Interviewer: How does a binder hold a surface where small hydrocarbon side chains and a greasy loop lie between polar and charged groups? That is the problem at this site on fatty acid-binding protein 9-like, from Amniota.

The target sequence is: MVEPFLGTWKLVSSENFEDYMKELGVDTAARSVAGLQKPSITISADGDMVRITTESPLINTEICFKLGEEFDETTADNRKVESIVTLEGGSMIHTQKWLGKETTIKRKIVNGKMVVECTMNHIVSTRIYEKV

The starting minibinder, of 86 residues, is: QIINERDERNYKYRYRRRLFELTVRAIRLVERLREANDGSDDALSDEDFRKFAYRKVSRFLYEEAGDLDPERAFIILEIILEYLKQ

The two are predicted to dock like this:
């Protein structure tokens, strides 16, 4: 059920995001730029289609998908990945696969905030968003 | 009408990508300047280095992206100023 995720969310805290990006292979200068961004995320749904839009001064991305169906995605750091998004136990789990590698972006609602956990290998970044 | 909305969305995303890439290049310039400054017998103070680096980034933007309007150039410059505070 995607209802709890719908709306516009603004980044209020970020932990280990530089280490996560480094594990993805993002170079130092690009990590510095991305780390300075405080994005807003808008999640909406129309029928069985879900849209997630990220907006900031330097980074804008948009993905549209059906839960459980693989789709092609070009990420903000310019990886071309195969993605799938599923709902499991109240969490929205976005898996990206490319070149034999895998990362997950897990979104869950905790006390009215959206907690986003990004995992690559053994590195976990936690980014917390509040609804606007 | 639908084409106009799609074209605007595509332009907005491409435009943000260009600003991101220019900002990355500006940070690389700053770091090259910092390395040169740290190796100099007459290294600038932190405050003077920030002023020097800001001038160099401003010139870089003028030379590499002179077609940017002032509002967009200021977006990049504000991010560089924030970077220089760290």

Designer: All the structures and outcomes here come from computation, with nothing measured at the bench. At the start, the binder's first helix lays Leu19, Phe20, Thr23, Val24 and Ile27 across a patch formed by target Ala29, Ala30, Val33, Leu58 and Ile59. Binder Arg16, Arg17 and Arg28 make polar contacts around it, and the third helix adds Ile79, Glu82 and Tyr83. Each mutant is made from, and compared with, the best design so far, the incumbent.

Interviewer: What happens with Arg16 to Ile and Phe20 to Asn?

Designer: Predicted affinity is about the same, so the incumbent stays. Ile16 trades hydrogen bonds to the backbone of target Ser56 and Pro57 for contact with Ile59. Asn20 leaves target Ala30, Val33 and Ile59 but hydrogen-bonds to the Leu58 backbone. Gains and losses may cancel.

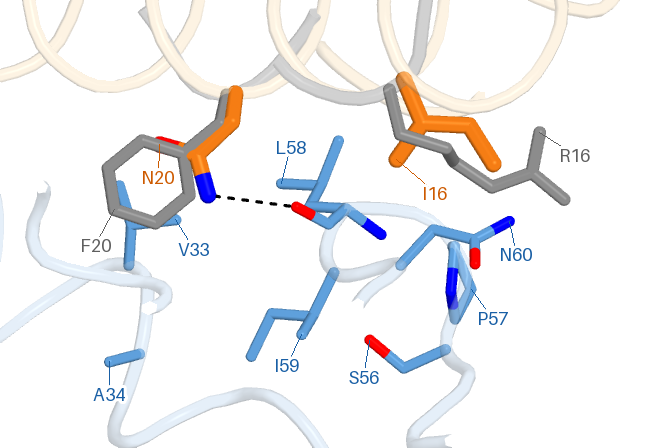
Arg16 to Ile and Phe20 to Asn near target Val33, Leu58 and Asn60, with old side chains gray, new ones orange and target residues blue. Here and below, any dashes link polar atoms that lie close in one sampled model; a bond that most other predictions lack is treated as absent in the text.

Interviewer: And Arg9 to Asn with Lys12 to Asn?

Designer: The calculation has no real preference, and neither is kept. Arg9 only grazes target Glu62, while Lys12 and both asparagines have no lasting contact, so there is probably little at stake.

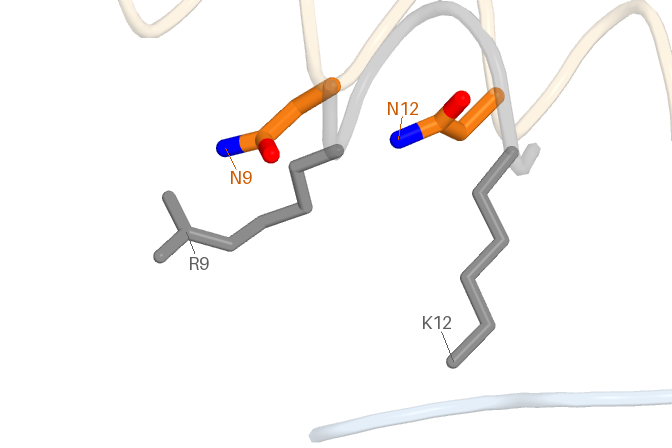
Arg9 to Asn and Lys12 to Asn, with the old binder laid onto the new pose and no target residue near enough to draw.

Interviewer: What about Lys12 to Glu with Arg16 to Thr?

Designer: This mutant is predicted to strengthen binding and becomes the incumbent. Thr16 gives up arginine's bonds to the target backbone, but rests against target Leu58 and Ile59 and hydrogen-bonds to Asn60. A methyl and a hydroxyl plausibly suit this border between greasy and polar surface. Glu12 makes no stable contact, though its share cannot be separated out.

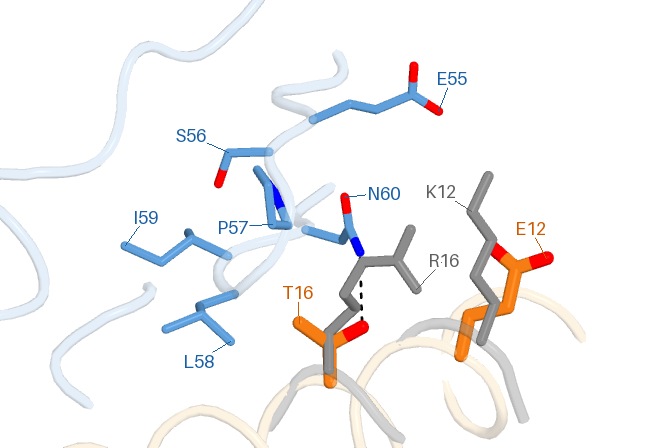
Arg16 to Thr and Lys12 to Glu, with target Leu58, Ile59 and Asn60.

Interviewer: How do Val24 to Ser and Ile27 to Asp fare?

Designer: They are expected to reduce affinity greatly. In the incumbent, Val24 covers target Ala29, Ala30 and Val33, and Ile27 also meets Ala29. The mutant cannot be placed reliably, so its contacts are unknown. A hydroxyl and a carboxylate would presumably shed water there with little in return.

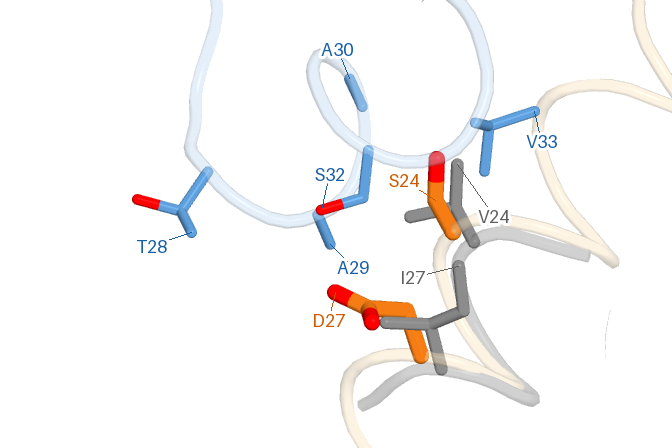
Val24 to Ser and Ile27 to Asp, laid onto the earlier pose beside target Ala29, Ala30 and Val33.

Interviewer: What of Ile2 to Tyr with Phe20 to Tyr?

Designer: The calculation strongly disfavors them. Position 2, in a binder loop, has no regular partner either way. Tyr20 keeps target Val33, Leu58 and Ile59 but loses Ala30, and binder Val24 slips off target Ala29. I suspect the added hydroxyl fits this nonpolar patch poorly, though the pair doesn't isolate it.

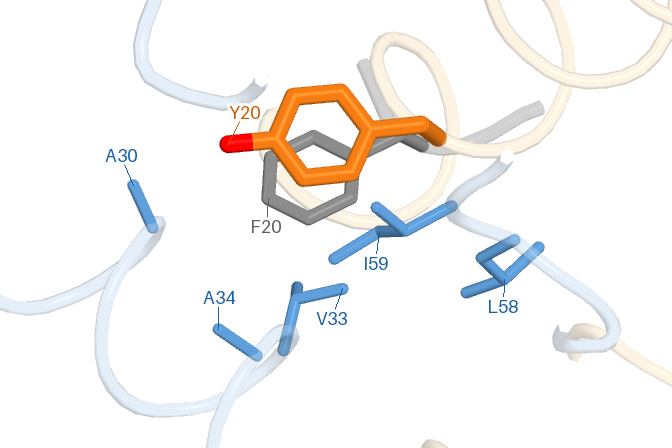
Phe20 to Tyr among target Ala30, Val33, Leu58 and Ile59.

Interviewer: And Thr16 to Glu with Ile27 to Tyr?

Designer: That pair is predicted to destabilize the complex severely. Glu16 still bonds to target Asn60 but leaves Leu58 and Ile59. Tyr27 gains target Val33 and a hydrogen bond to Ser32, yet binder Leu19, Glu82 and Tyr83 lose their hold on target Leu58, Leu36 and Ser32, respectively. A local gain may come at the cost of the wider fit.

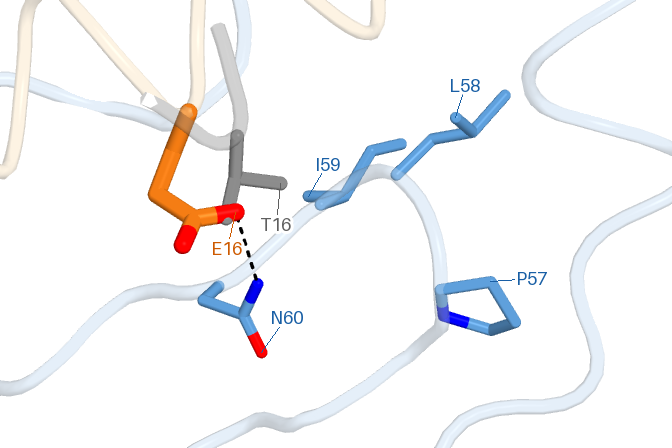
Thr16 to Glu beside target Leu58, Ile59 and Asn60.

Interviewer: What do Thr16 to Lys and Glu31 to Met do?

Designer: They are expected to enhance affinity, and both are carried forward. Lys16 runs along target Pro57, Leu58 and Asn60, hydrogen-bonding to Asn60 and the Ser56 backbone. Its hydrocarbon stem and polar tip seem well matched to that mixed surface. Met31 reaches target Thr28 and Ala29, where Glu31 has no lasting contact. Either substitution, or both, could be responsible.

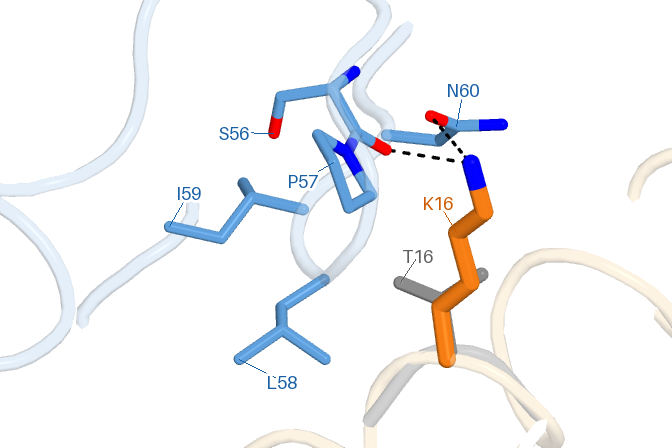
Thr16 to Lys beside target Ser56, Pro57, Leu58 and Asn60.

Interviewer: How about Arg28 to Ala with Glu82 to Met?

Designer: This mutant is inferior by the score. In the incumbent, binder Arg28 forms a salt bridge with target Asp27, while binder Glu82 pairs with target Lys38 and leans on Leu36. Both bridges vanish, and Ala28 and Met82 merely brush target Ala29 and Leu36, apparently too little to compensate.

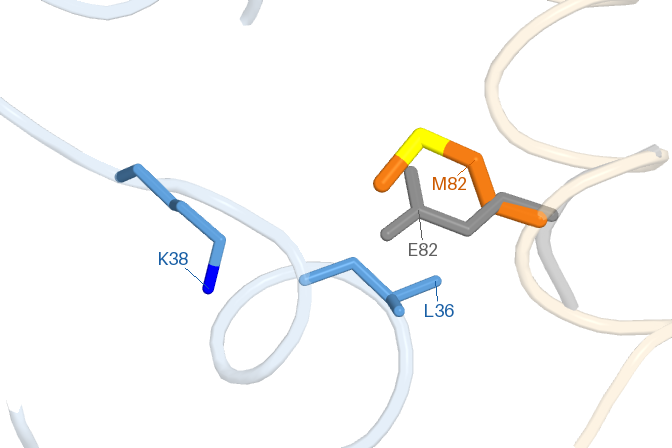
Glu82 to Met near target Leu36 and Lys38.

Interviewer: And Arg28 to Asn with Glu82 to Ala?

Designer: These are predicted to weaken binding. Ala82 retains contact with target Leu36, but Asn28 hardly reaches target Ala29, and binder Ile27 parts from target Ser32. The same salt bridges disappear, which suggests that at least one is useful without telling us which.

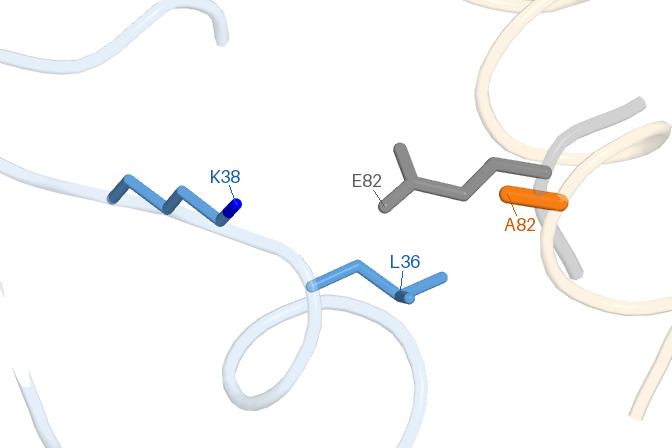
Glu82 to Ala near target Leu36 and Lys38.

Interviewer: What follows from Arg9 to Leu and Glu82 to Trp?

Designer: They are expected to reduce affinity sharply. Leu9 cannot make the salt bridge that Arg9 now forms with target Glu62, and Trp82 keeps target Leu36 but loses the pairing with Lys38. The binder's third helix gains some packing, while its Ile27 and Met31 lose some. Extra hydrocarbon seems a poor exchange for paired charges here.

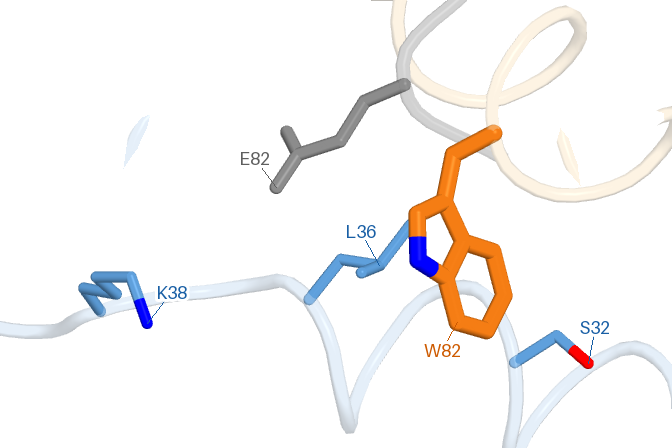
Glu82 to Trp with target Ser32, Leu36 and Lys38.

Interviewer: What about Phe20 to Val with Glu82 to Lys?

Designer: The mutant is far inferior by the score, and no trustworthy arrangement emerges. Valine is probably too short to span target Ala30, Val33, Leu58 and Ile59 as the ring does, and Lys82 could repel target Lys38. Both ideas rest on the old contacts alone.

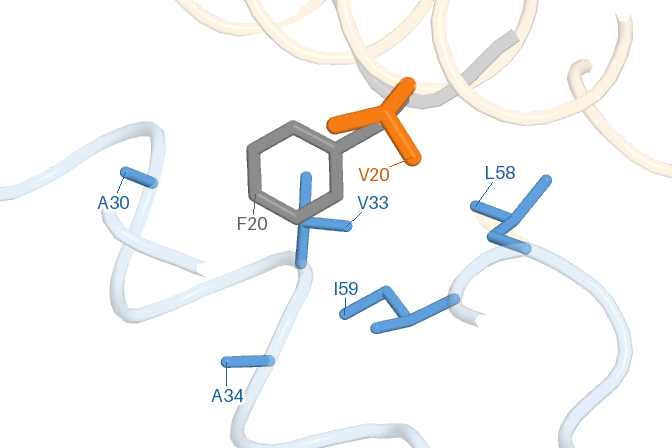
Phe20 to Val with target Ala30, Val33, Leu58 and Ile59.

Interviewer: And Phe20 to His with Arg28 to Tyr?

Designer: The calculation disfavors this pair. His20, a smaller and more polar ring, keeps target Val33, Leu58 and Ile59 but not Ala30. Tyr28 touches target Ala29 and replaces the salt bridge to Asp27 with a hydrogen bond. Binder Val24 and Met31 also lose some packing, so several small losses may add up.

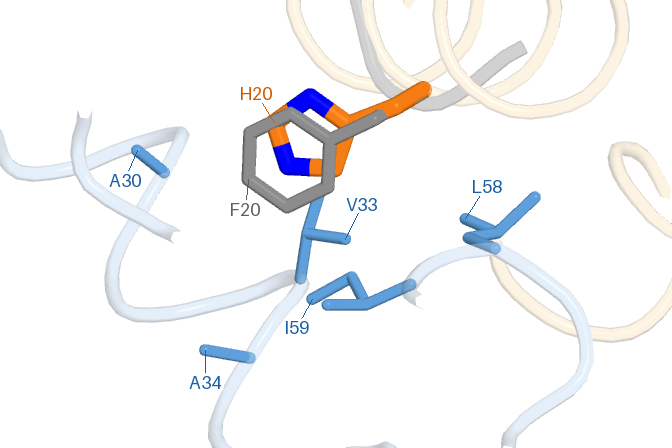
Phe20 to His among target Ala30, Val33, Leu58 and Ile59.

Interviewer: How do Tyr13 to Arg and Ile79 to Thr compare?

Designer: They are predicted to stabilize the complex, giving a new incumbent. Tyr13 only skims target Asn60, whereas Arg13 lies along Asn60 and Thr61 and forms a salt bridge with Glu62 on that strand. Thr79 preserves the contact with target Leu58, and binder Ile75 now reaches target Pro57 and Leu58. The charge pair is an attractive explanation, but the smaller residue at 79 may also help the third helix settle.

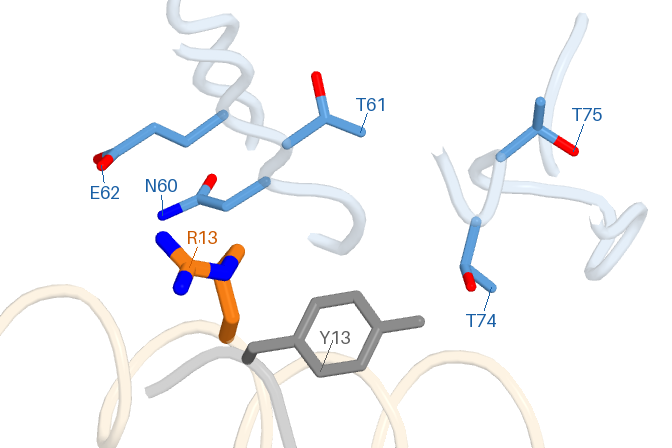
Tyr13 to Arg beside target Asn60, Thr61 and Glu62.

Interviewer: What happens with Glu12 to Gln and Leu19 to Phe?

Designer: Binding is predicted to weaken greatly. Leu19 sits against target Leu58, which Phe19 scarcely meets, although binder Phe20 regains it. Gln12 loses a glancing contact with target Asn60. The rigid ring may fit badly, but these modest changes don't explain so large a drop.

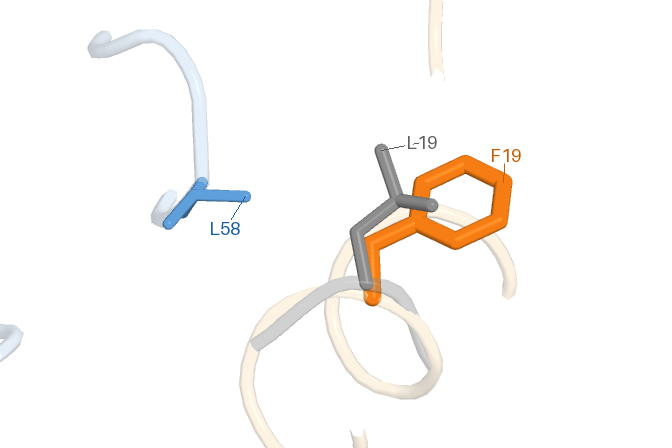
Leu19 to Phe next to target Leu58.

Interviewer: And Arg9 to Glu with Phe20 to Asn?

Designer: This mutant is heavily disfavored by the calculation. Glu9 removes a like-charge encounter with target Arg51, but also the bridge to Glu62. Asn20 only grazes the hydrophobic patch, and binder Arg13 and Ile75 lose packing. Asn20 is tolerated alongside Ile16 in the starting design, where it finds a backbone hydrogen bond, so its cost may depend on its neighbors, or Glu9 may bear much of the blame.

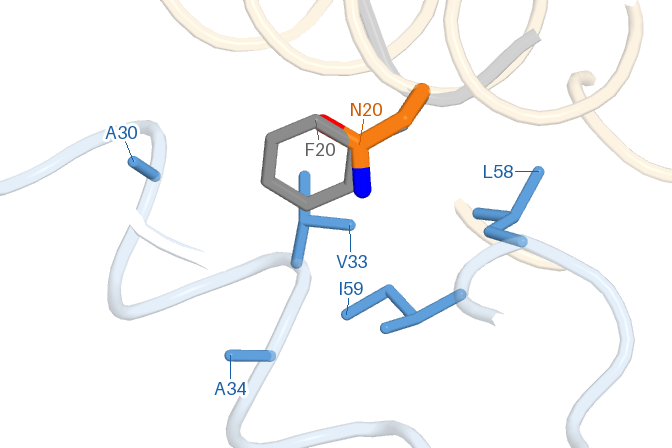
Phe20 to Asn with target Val33, Leu58 and Ile59.

Interviewer: What of Lys16 to Glu with Arg28 to Pro?

Designer: They are predicted to destabilize the complex drastically, leaving its geometry uncertain. Glutamate cannot donate lysine's hydrogen bond to the backbone of target Ser56. Proline cannot pair with target Asp27 and may distort the binder's first helix.

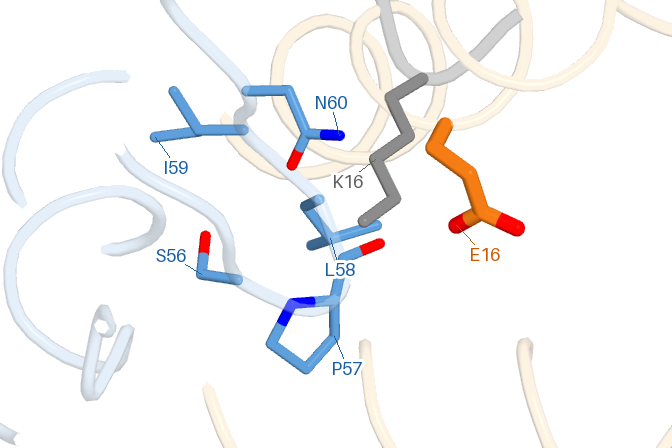
Lys16 to Glu, laid onto the earlier pose near target Ser56, Pro57 and Asn60.

Interviewer: How about Lys16 to Arg with Thr79 to Arg?

Designer: The result is much inferior by the score. Arg16 keeps the bond to target Ser56 but loses Pro57, Leu58 and the hydrogen bond to Asn60. Arg79 leaves target Leu58 for Ser32 and Leu36, while binder Ile75 and Tyr83 come away from target Pro57 and Ser32. New hydrogen bonds to Ser32 apparently don't repay a looser grip on the loop.

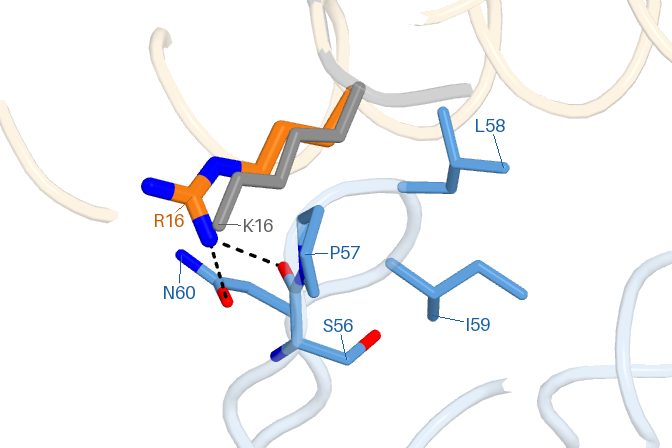
Lys16 to Arg beside target Ser56, Pro57, Leu58 and Asn60.

Interviewer: And Arg17 to Ser with Phe20 to His?

Designer: These are expected to reduce affinity. Ser17 gives up faint contacts with target Ala76 and Asn78, and His20 again misses target Ala30. Binder Arg13 also loses its hold on the target strand, including the Glu62 bridge, so the cost may extend beyond the substituted positions.

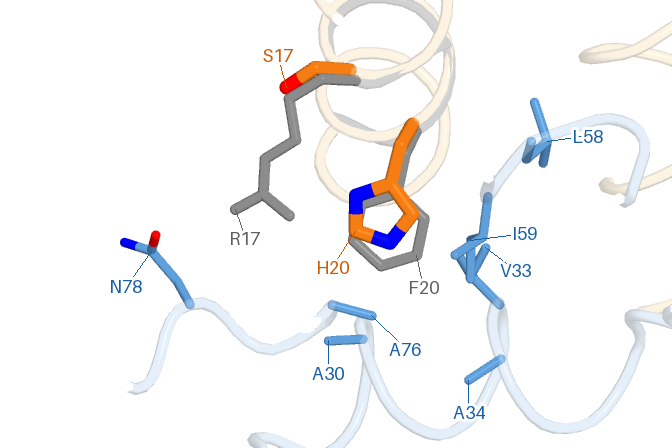
Phe20 to His and Arg17 to Ser, with target Ala30, Val33, Ala76 and Asn78.

Interviewer: What do Asn4 to Ser and Leu19 to Met do?

Designer: They leave predicted binding essentially unchanged, and the incumbent stands. Binder loop position 4 has no settled contact before or after. Met19 meets target Leu58 just as leucine does, suggesting that a flexible nonpolar chain can fill the same role.

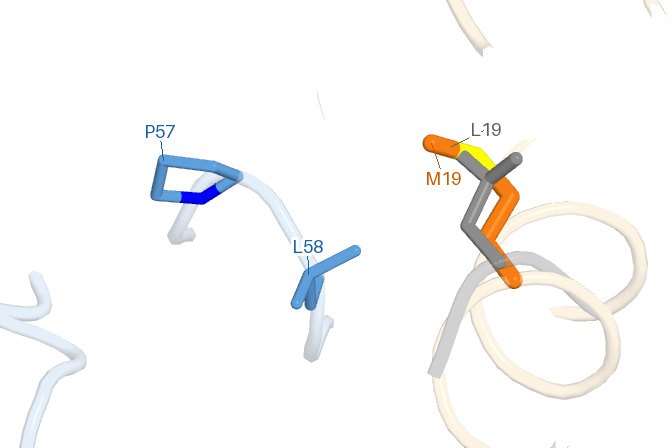
Leu19 to Met near target Pro57 and Leu58.

Interviewer: Which design comes out best overall?

Designer: The one carrying Lys12 to Glu, Tyr13 to Arg, Arg16 to Lys, Glu31 to Met and Ile79 to Thr. It is far superior to the start by the score, and its interface is predicted with confidence.

Its sequence is: QIINERDERNYERRYKRRLFELTVRAIRLVMRLREANDGSDDALSDEDFRKFAYRKVSRFLYEEAGDLDPERAFIILETILEYLKQ

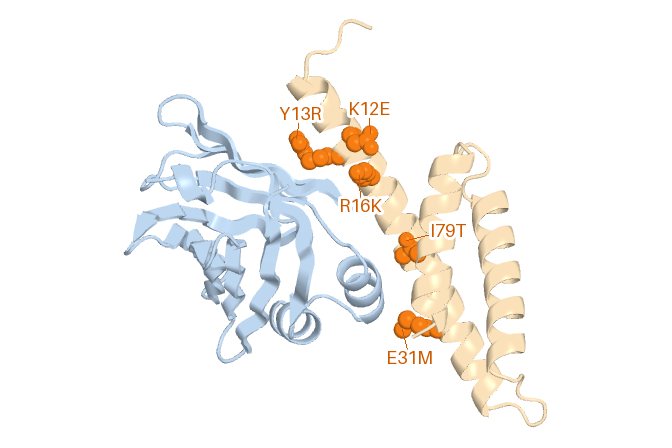
The whole final complex, with the target pale blue, the binder pale orange and side chains that differ from the start as orange spheres.

Interviewer: So what does this target want from a binder?

Designer: The predictions favor a nonpolar center with polar partners around it, although paired substitutions make each preference an inference. At the center, they favor binder Phe20, Val24 and Ile27 over the target's Ala29, Ala30 and Val33, with Met31 extending toward target Thr28. Target Leu58 is best served by leucine or methionine at binder position 19, together with Thr23, Ile75 and a compact residue at 79.

At the edges, they favor lysine at 16 for target Ser56 and Asn60, arginines at 9 and 13 for target Glu62, and arginine at 28 for target Asp27. Glutamate is preferred at 82, beside target Leu36, though its bridge to Lys38 is absent from the final model.

They argue against polar replacements at 24 and 27, glutamate at 16, proline at 28, and bulky substitutions at 19, 27, 79 or 82. No mutant that replaces Phe20 comes out ahead, and new contacts tend to be favored when the existing hydrophobic cover stays in place.